# Side-chain swaps in a nanobody against an HTH cro/C1-type protein

The target is an HTH cro/C1-type domain-containing protein from Paucilactobacillus.

Target sequence, possibly a single domain: MKLIFDATQLNQLFGKELQNKRKLHRLSTHELSAQLQKHYDISVSAMTISRVERGSVVSSDKLFAIARFLDINLNEFINYLPSADEKLK

Starting nanobody, numbered sequentially along the chain: QVQLQESGGGLVQPGGSLRLSCAASGRIFSTDLMSWFRQAPGKEREFVAVAGSSGRLTFYADSVQGRFTVSRDDAKNTVYLQMNSLKPEDTAVYYCAIRKKLSRFSAKYYWGQGTQVTVSS

The two are predicted to dock like this:
Amino acid sequence: MKLIFDATQLNQLFGKELQNKRKLHRLSTHELSAQLQKHYDISVSAMTISRVERGSVVSSDKLFAIARFLDINLNEFINYLPSADEKLK
Amino acid sequence: QVQLQESGGGLVQPGGSLRLSCAASGRIFSTDLMSWFRQAPGKEREFVAVAGSSGRLTFYADSVQGRFTVSRDDAKNTVYLQMNSLKPEDTAVYYCAIRKKLSRFSAKYYWGQGTQVTVSS
């Protein structure tokens, strides 16, 4: 039986939530990029945002800027991280 | 401690829809992960969908993405699976599961009895 999540799927989960929140704010990836630059002086390209939405890794400063701007609750993702013993079952 | 009972399965034509429900006898907390798995004859049980806190943070297997929607109603101790655009490949016994944290190092899964979904043709 395969576990619900492994650690690598957390990036995919975050990416899907990023995309959902971005669309709720009615922002394109280019518009979100501009907002992060305007409000936080953090450079996150539209291409990088698209890659993160598909599960790519981003540096923590960019992660925090994205989460702060989009009002993403990072604590919700911690619950999805499986313990090592869940993979053995 | 927690007992789960699925319902809503049945026979449906390709392209049709079904809504599965899973009622829990015990308390469901926001930290619990509520999920659906399925098992087709001769195959291993596979992940379908999971709903985390309040049902907003969801994740789906690639094979059902865009067609299935998981939701939860913690006040009713119930999780749902809306299945649209059903295909013969979706034919399986569908199981509800809840993952409860026991400690910061471990968790336990509770499983329902399953409900049969058959997509004919």
């Amino acid at each position: 039986m395969k576990l619900i999540f492994d650690a690598t799927q957390l990036n995919q989960l975050f990416g899907k939530e990023l995309q959902n929140k971005r669309k709720l704010h009615r922002l394109s990836t280019h518009e979100l990029s501009a907002q992060l630059q305007k409000h936080y002086d953090i450079s996150v390209s539209a291409m990088t945002i698209s890659r993160v939405e598909r599960g790519s890794v981003v540096s923590s400063d960019k992660l925090f800027a994205i989460a702060r701007f989009l009002d993403i609750n990072l604590n919700e993702f911690i619950n999805y991280l499986p313990s090592a013993d869940e993979k053995l079952k | 401690q927690v007992q789960l009972q699925e319902s809503g399965g049945g026979l449906v034509q390709p392209g049709g829809s079904l809504r599965l429900s899973c009622a829990a006898s015990g308390r469901i907390f926001s930290t619990d992960l509520m999920s659906w798995f399925r098992q087709a004859p001769g195959k291993e049980r596979e992940f379908v969908a999971v709903a985390g806190s309040s049902g907003r943070l969801t994740f789906y297997a690639d094979s059902v993405q865009g067609r299935f929607t998981v939701s939860r109603d913690d006040a009713k101790n119930t999780v749902y699976l809306q299945m649209n655009s059903l295909k013969p490949e979706d034919t399986a016994v569908y199981y509800c599961a809840i993952r409860k944290k026991l400690s910061r190092f471990s968790a336990k899964y509770y499983w329902g009895q399953g409900t049969q979904v058959t997509v004919s043709s």

All structures and binding effects described here are inferred by computation, not observed in experiments.

## D32→G and F105→L

What happens when CDR1 loses an aspartate and a CDR3 phenylalanine becomes leucine?

The pair is predicted to be harmful, so the starting design remains the parent sequence. Binder D32 has no stable contact, and F105 hydrogen-bonds to target S83 through its backbone. Leucine could make that bond too, so the contacts do not explain why the variant cannot be placed reliably.

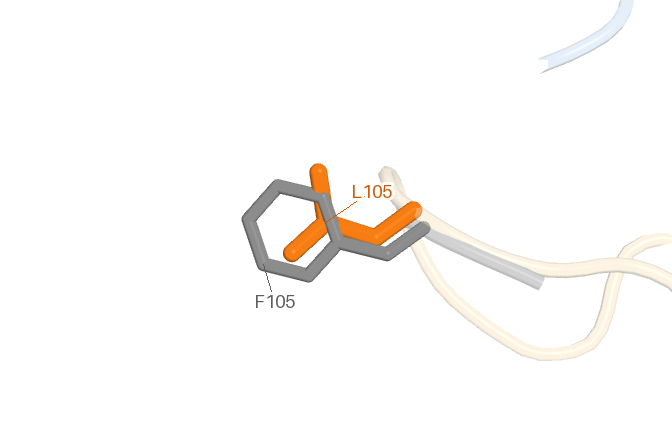
F105→L has no target residue near enough to draw; close-ups show old side chains in gray, new ones in orange and target residues in blue. Each close-up shows one of several predicted models, with close polar atoms joined by dashes; the discussion ignores those that don't recur across predictions.

## R99→V and K101→T

How does CDR3 respond to shorter, uncharged side chains?

The calculation disfavors this variant, which has no dependable binding geometry. Binder R99 forms a salt bridge with target E86 and a hydrogen bond to the N79 backbone, while K101 only grazes N79. Losing the arginine's charge and reach is the likelier cause, though the swaps are not separated.

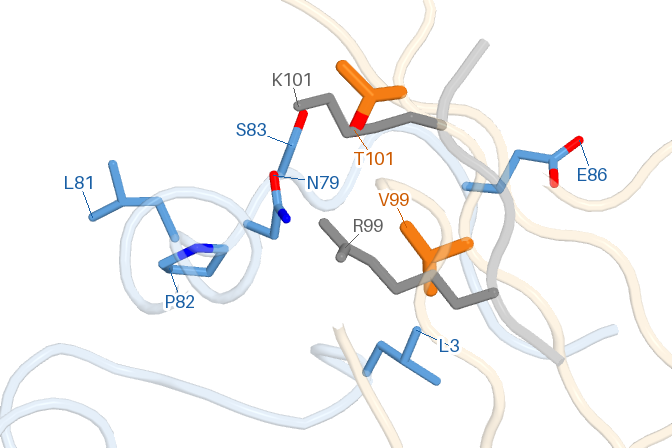
R99→V and K101→T with target N79, L81, S83 and E86.

## K101→R and K108→E

What if one CDR3 lysine becomes arginine and another reverses its charge?

These swaps are predicted to be helpful and enter the parent sequence. Where lysine only brushed target N79, binder R101 hydrogen-bonds to the target's L81 backbone. Position 108, previously unengaged, now rests against target K89 in a salt bridge. Either gain may offset the lost backbone bond from binder T31 to target N79.

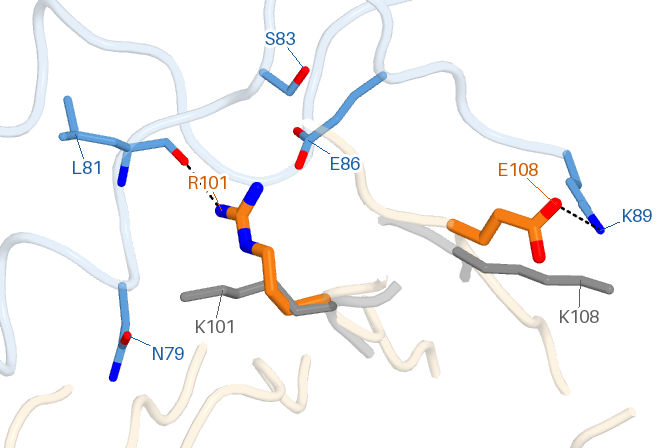
K101→R and K108→E with target N79, L81, E86 and K89.

## F59→L

How does leucine compare with an aromatic ring at this CDR2 position?

It is disfavored by the calculation. Binder F59 lies against target F5, Q12, L13 and K16, whereas leucine meets only Q9 and Q12. Nearby, binder V50 loses target Y80, and binder S54 and L57 lose target E76. The broad ring probably spans the hydrophobic F5 and L13 and steadies its own loop.

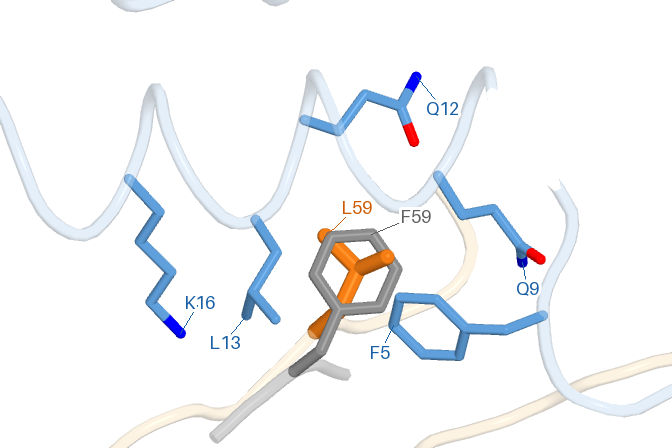
F59→L with target F5, Q9, Q12, L13 and K16.

## L33→K and E108→L

What follows from adding a charge in CDR1 and removing one in CDR3?

The combination is predicted to be very harmful, and no trustworthy complex emerges. Lysine puts a charge where binder L33 nestles against target Y80, and leucine cannot replace the salt bridge from binder E108 to target K89. Both could contribute.

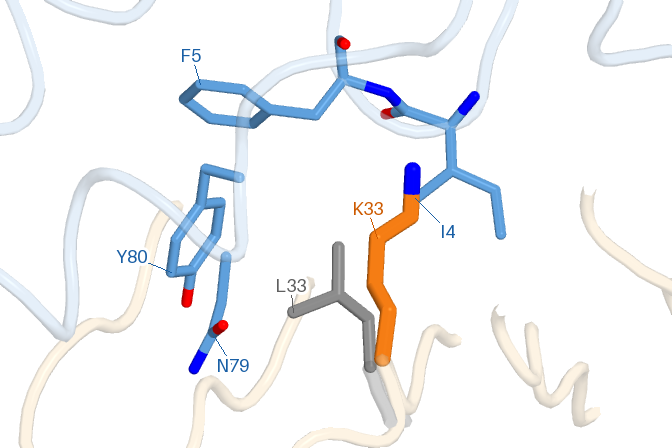
L33→K, laid onto the earlier design's pose, with target I4, F5, N79 and Y80.

## R56→Q

What does neutral glutamine do in place of this CDR2 arginine?

The swap is predicted to be harmless but no improvement, so arginine stays. In this parent sequence's model, binder R56 has no persistent partner, and glutamine just skims target E76. There appears to be little to lose or gain here.

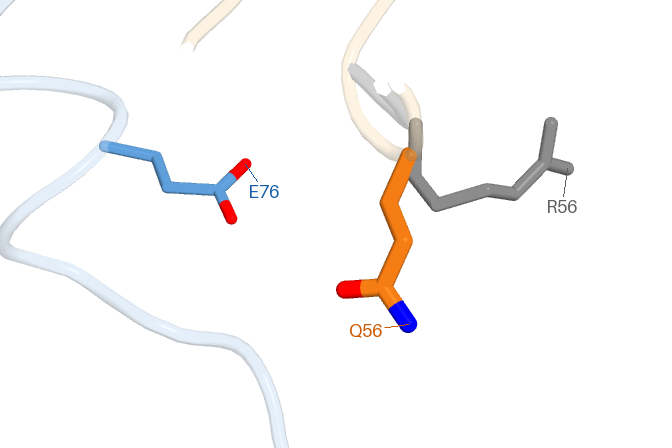
R56→Q with target E76.

## L33→N and F59→L

How does a polar residue in CDR1 combine with leucine in CDR2?

The calculation disfavors the pair and leaves its placement uncertain. The swaps alter both the contact of binder L33 with target Y80 and that of binder F59 around target F5 and L13. Since F59→L is already unfavorable alone, this says little about asparagine.

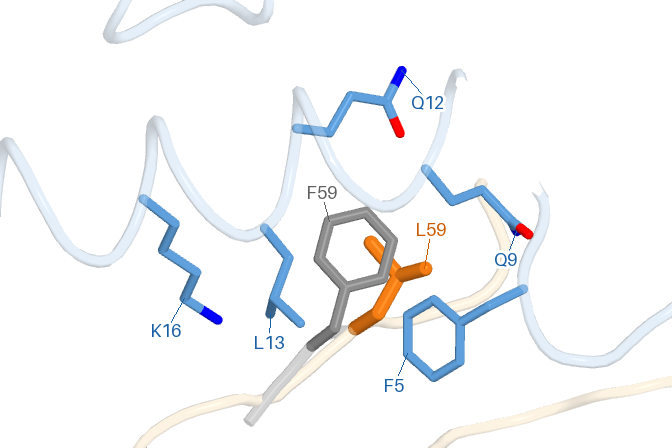
F59→L with target F5, Q9, Q12, L13 and K16.

## L33→N

What does the CDR1 asparagine do by itself?

It is predicted to be harmful. Leucine sits snugly on target Y80, but asparagine makes only glancing contact with Y80 and N79. Binder R101 trades its bond to the target's L81 backbone for one to N79, and binder S54 loses target E76. The tyrosine ring seems to prefer a nonpolar neighbor.

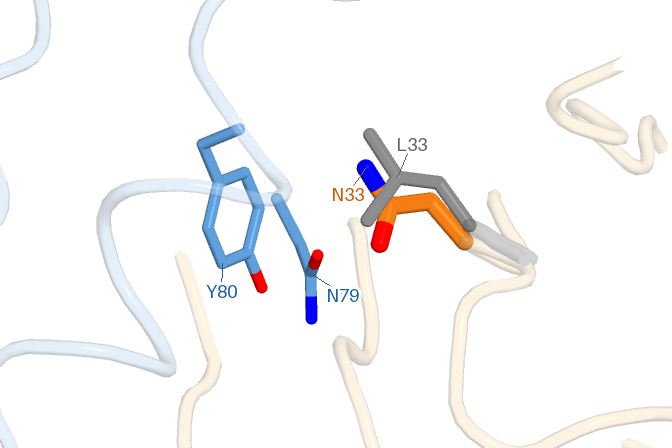
L33→N with target N79 and Y80.

## T31→N, G52→Y and R99→F

What comes of an amide in CDR1 and aromatic rings in CDR2 and CDR3?

This variant is strongly disfavored by the calculation and has no credible docked structure. Binder T31 is only lightly engaged with target N79, but the G52 backbone bonds to target Y80, where a bulky ring may not fit. Phenylalanine also cannot reproduce binder R99's bonds to target E86 and the N79 and L81 backbone. No single swap can be blamed.

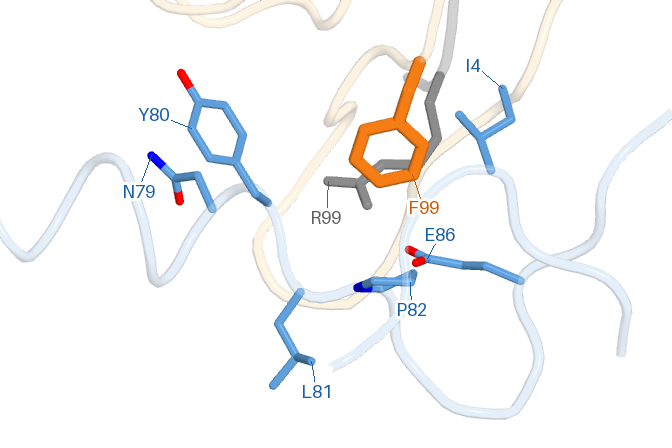
R99→F with target I4, N79, Y80, L81 and E86.

## S35→L, V50→T and R101→L

How do leucines in CDR1 and CDR3 fare alongside a threonine in CDR2?

Together they are predicted to be harmful. Binder position 35 still meets target I4, while position 50 exchanges target I4 and Y80 for F5. Leucine at 101 gives up the bond to the target's L81 backbone, and binder Q65 loses target K16. That missing backbone bond and a hydroxyl in a hydrophobic patch are both plausible costs.

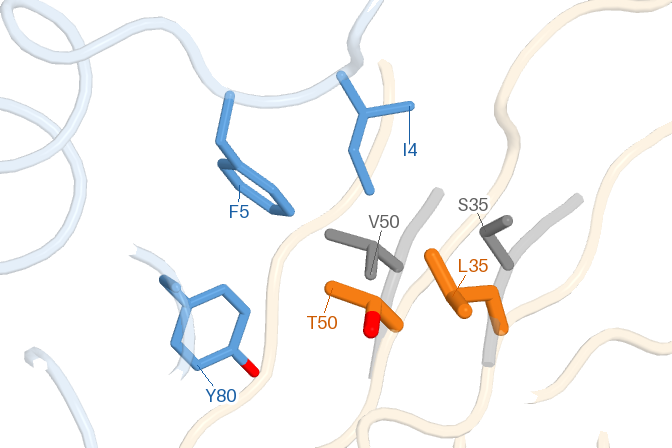
V50→T and S35→L with target I4, F5 and Y80.

## S35→F, S106→H and Y109→V

What if rings appear at 35 in CDR1 and 106 in CDR3, while 109 in CDR3 loses one?

The calculation favors this set, which becomes part of the parent sequence. Binder F35 extends serine's contact with target I4 to include F5, and H106, like the serine before it, only brushes target D85. Binder V109 keeps target I4 and E86 but releases L88. In the framework, F37 picks up target L88 and W111 reaches I4.

Better hydrophobic fit may outweigh the lost backbone bond from binder F105 to target S83, although the credit belongs to the whole set.

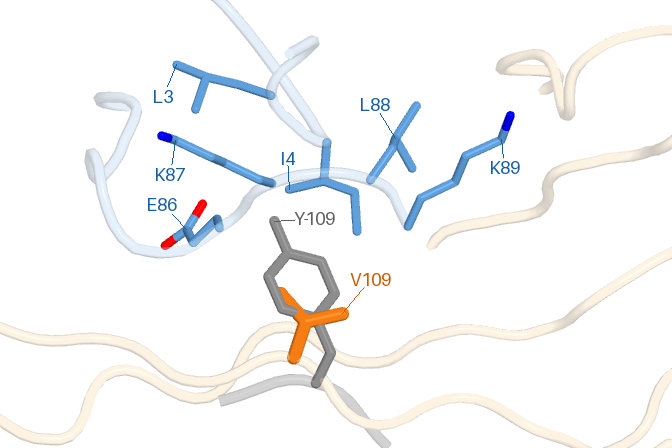
Y109→V with target I4, E86 and L88.

## G52→A, R56→Y and R99→S

What results from adding a methyl group in CDR2 and replacing arginines in CDR2 and CDR3?

The predicted effect is very harmful. Binder A52 preserves the backbone bond to target Y80 and adds side-chain contact. In this parent sequence, however, binder R56 forms salt bridges with target E17 and E76, which tyrosine scarcely reaches. Binder S99 hydrogen-bonds to target E86 but loses the salt bridge and the bond to the N79 backbone. The missing charges are the likeliest explanation.

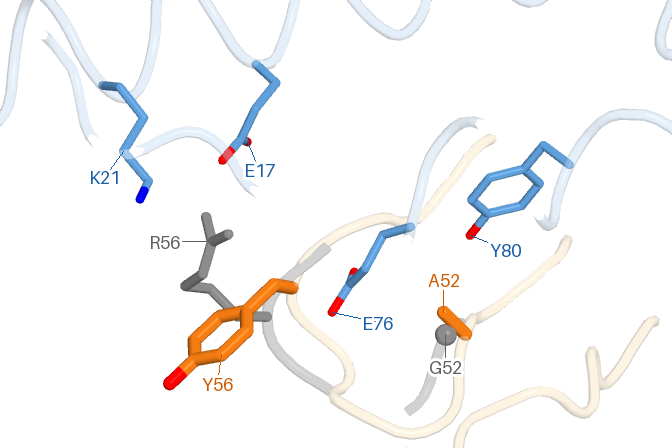
R56→Y and G52→A with target E17, K21, E76 and Y80.

## A107→S

What difference does a hydroxyl make at this CDR3 position?

It is predicted to be helpful, and the parent sequence now carries it. Alanine simply rests on target E86. Serine keeps that contact, hydrogen-bonds to E86, and adds a backbone bond to target D85. A small hydrogen-bond donor appears well suited to this acidic loop.

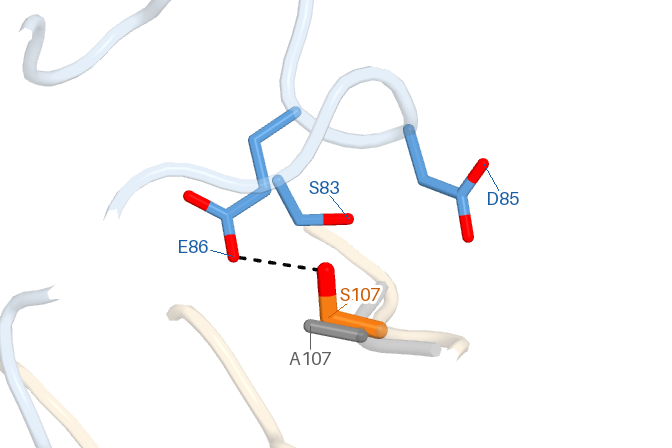
A107→S with target S83, D85 and E86.

## S30→Y and R56→Q

How does the CDR2 glutamine fare now, paired with a tyrosine in CDR1?

The calculation disfavors the variant. Binder position 30 stays marginal to target N79, while Q56 gives up the salt bridges to target E17 and E76. Binder T31 and R99 each lose a bond to target N79. Glutamine may cost more than before because the arginine is now engaged, but tyrosine could share responsibility.

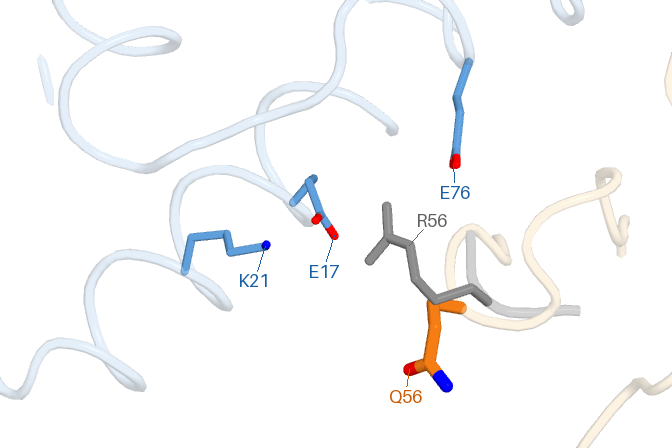
R56→Q with target E17, K21 and E76.

## R56→S

What happens when serine alone replaces the CDR2 arginine?

This swap is predicted to be very harmful. Serine hardly reaches target E17, and the salt bridges to E17 and E76 disappear. New hydrogen bonds from binder S53 to target E76 and binder S107 to target S83 do not compensate. In this parent sequence, a long cation seems valuable despite the like charge of nearby target K21.

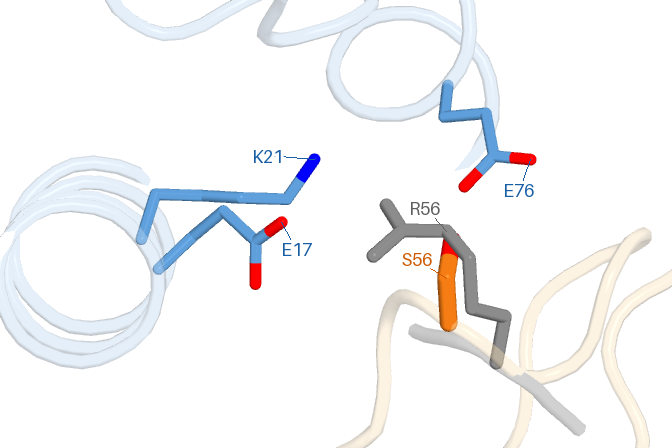
R56→S with target E17, K21 and E76.

## T31→I and R99→S

What is the effect of isoleucine in CDR1 with serine in CDR3?

The calculation strongly disfavors it. Binder position 31 loses its backbone bond to target N79. R99's contacts with target I4, N79 and E86 shrink to a hydrogen bond with E86. The nanobody shifts, breaking bonds from its R101 to target L81 and its S107 to target E86. R99 may anchor this network, though it is not changed alone.

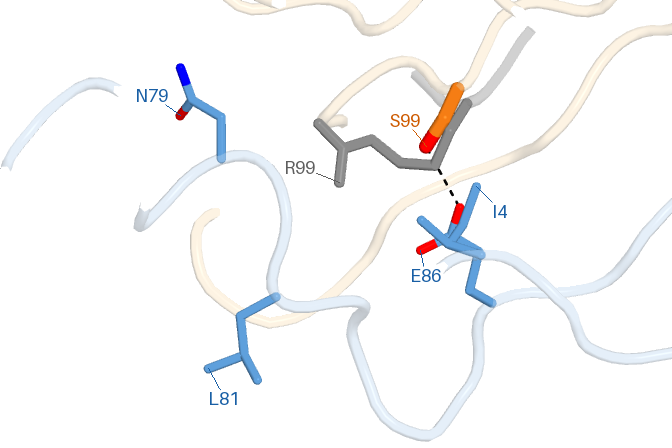
R99→S with target I4, N79, L81 and E86.

## L33→P and G52→F

How do proline in CDR1 and phenylalanine in CDR2 affect the complex?

They are predicted to be very harmful, leaving no well-defined binding mode. Both original residues meet target Y80, binder L33 by packing and G52 through a backbone bond. Proline may distort its loop, and phenylalanine may crowd the tyrosine.

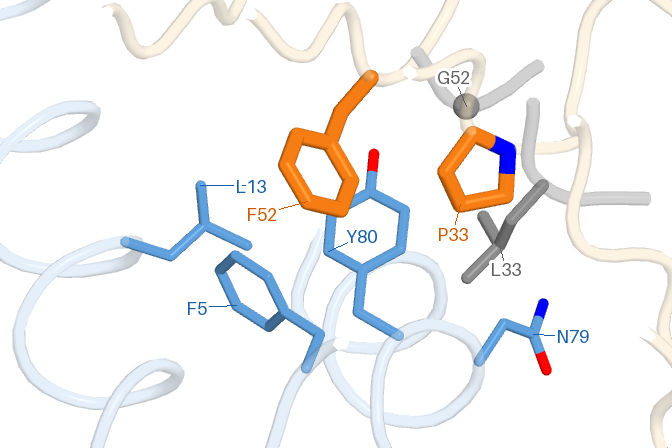
G52→F and L33→P with target F5, L13, N79 and Y80.

## V50→P and R99→K

What about proline in CDR2 together with lysine in CDR3?

The pair is heavily disfavored by the calculation. Binder V50 covers target F5 and Y80, whereas proline only grazes Y80. Binder K99 keeps the salt bridge to target E86 but bonds to the L81 backbone instead of N79. The nanobody moves, gaining some contacts while its T31, G52 and L57 lose target N79, Y80 and L13, respectively. Proline's rigidity or lysine's more limited hydrogen bonding could be responsible.

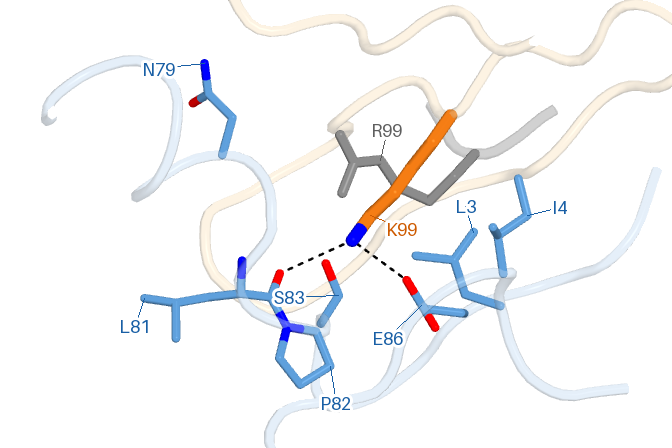
R99→K with target I4, N79, L81 and E86.

## What the target wants from a binder

The best design carries S35→F, K101→R, S106→H, A107→S, K108→E and Y109→V. The calculation favors it far above the start and models its interface with confidence.

Final sequence: QVQLQESGGGLVQPGGSLRLSCAASGRIFSTDLMFWFRQAPGKEREFVAVAGSSGRLTFYADSVQGRFTVSRDDAKNTVYLQMNSLKPEDTAVYYCAIRKRLSRFHSEVYWGQGTQVTVSS

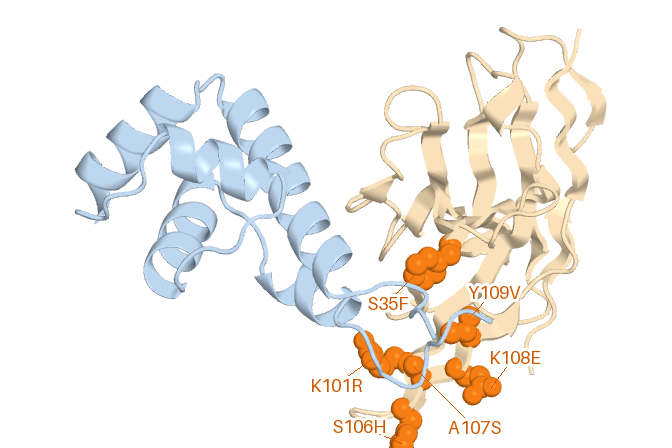
The whole final complex, with the target in pale blue, the binder in pale orange and side chains that differ from the start as orange spheres.

The predictions favor hydrophobic cover for target I4, F5, L13, Y80 and L88. Binder L33, V50, L57 and F59 provide it around F5, L13 and Y80, while F35, F37, V109 and W111 cover the I4 and L88 region. Single swaps support leucine over asparagine at 33 and phenylalanine over leucine at 59.

Around that core, they favor cations and hydrogen-bond donors. Binder R56 pairs with target E17 and E76, R99 with E86 and N79, and R101 with the N79 and L81 backbone. Binder H106 and S107 bond to the acidic loop at target D85 and E86. Of these, R56 and S107 have support from single swaps. Binder E108 arrives in a favored pair, but its salt bridge to target K89 is not among the final contacts.

The predictions argue against polar residues at binder position 33 and against shortening an engaged R56. Replacing R99, putting an aromatic ring at 52, or placing proline at 33 or 50 also looks unwise, although those swaps appear only in combination with others.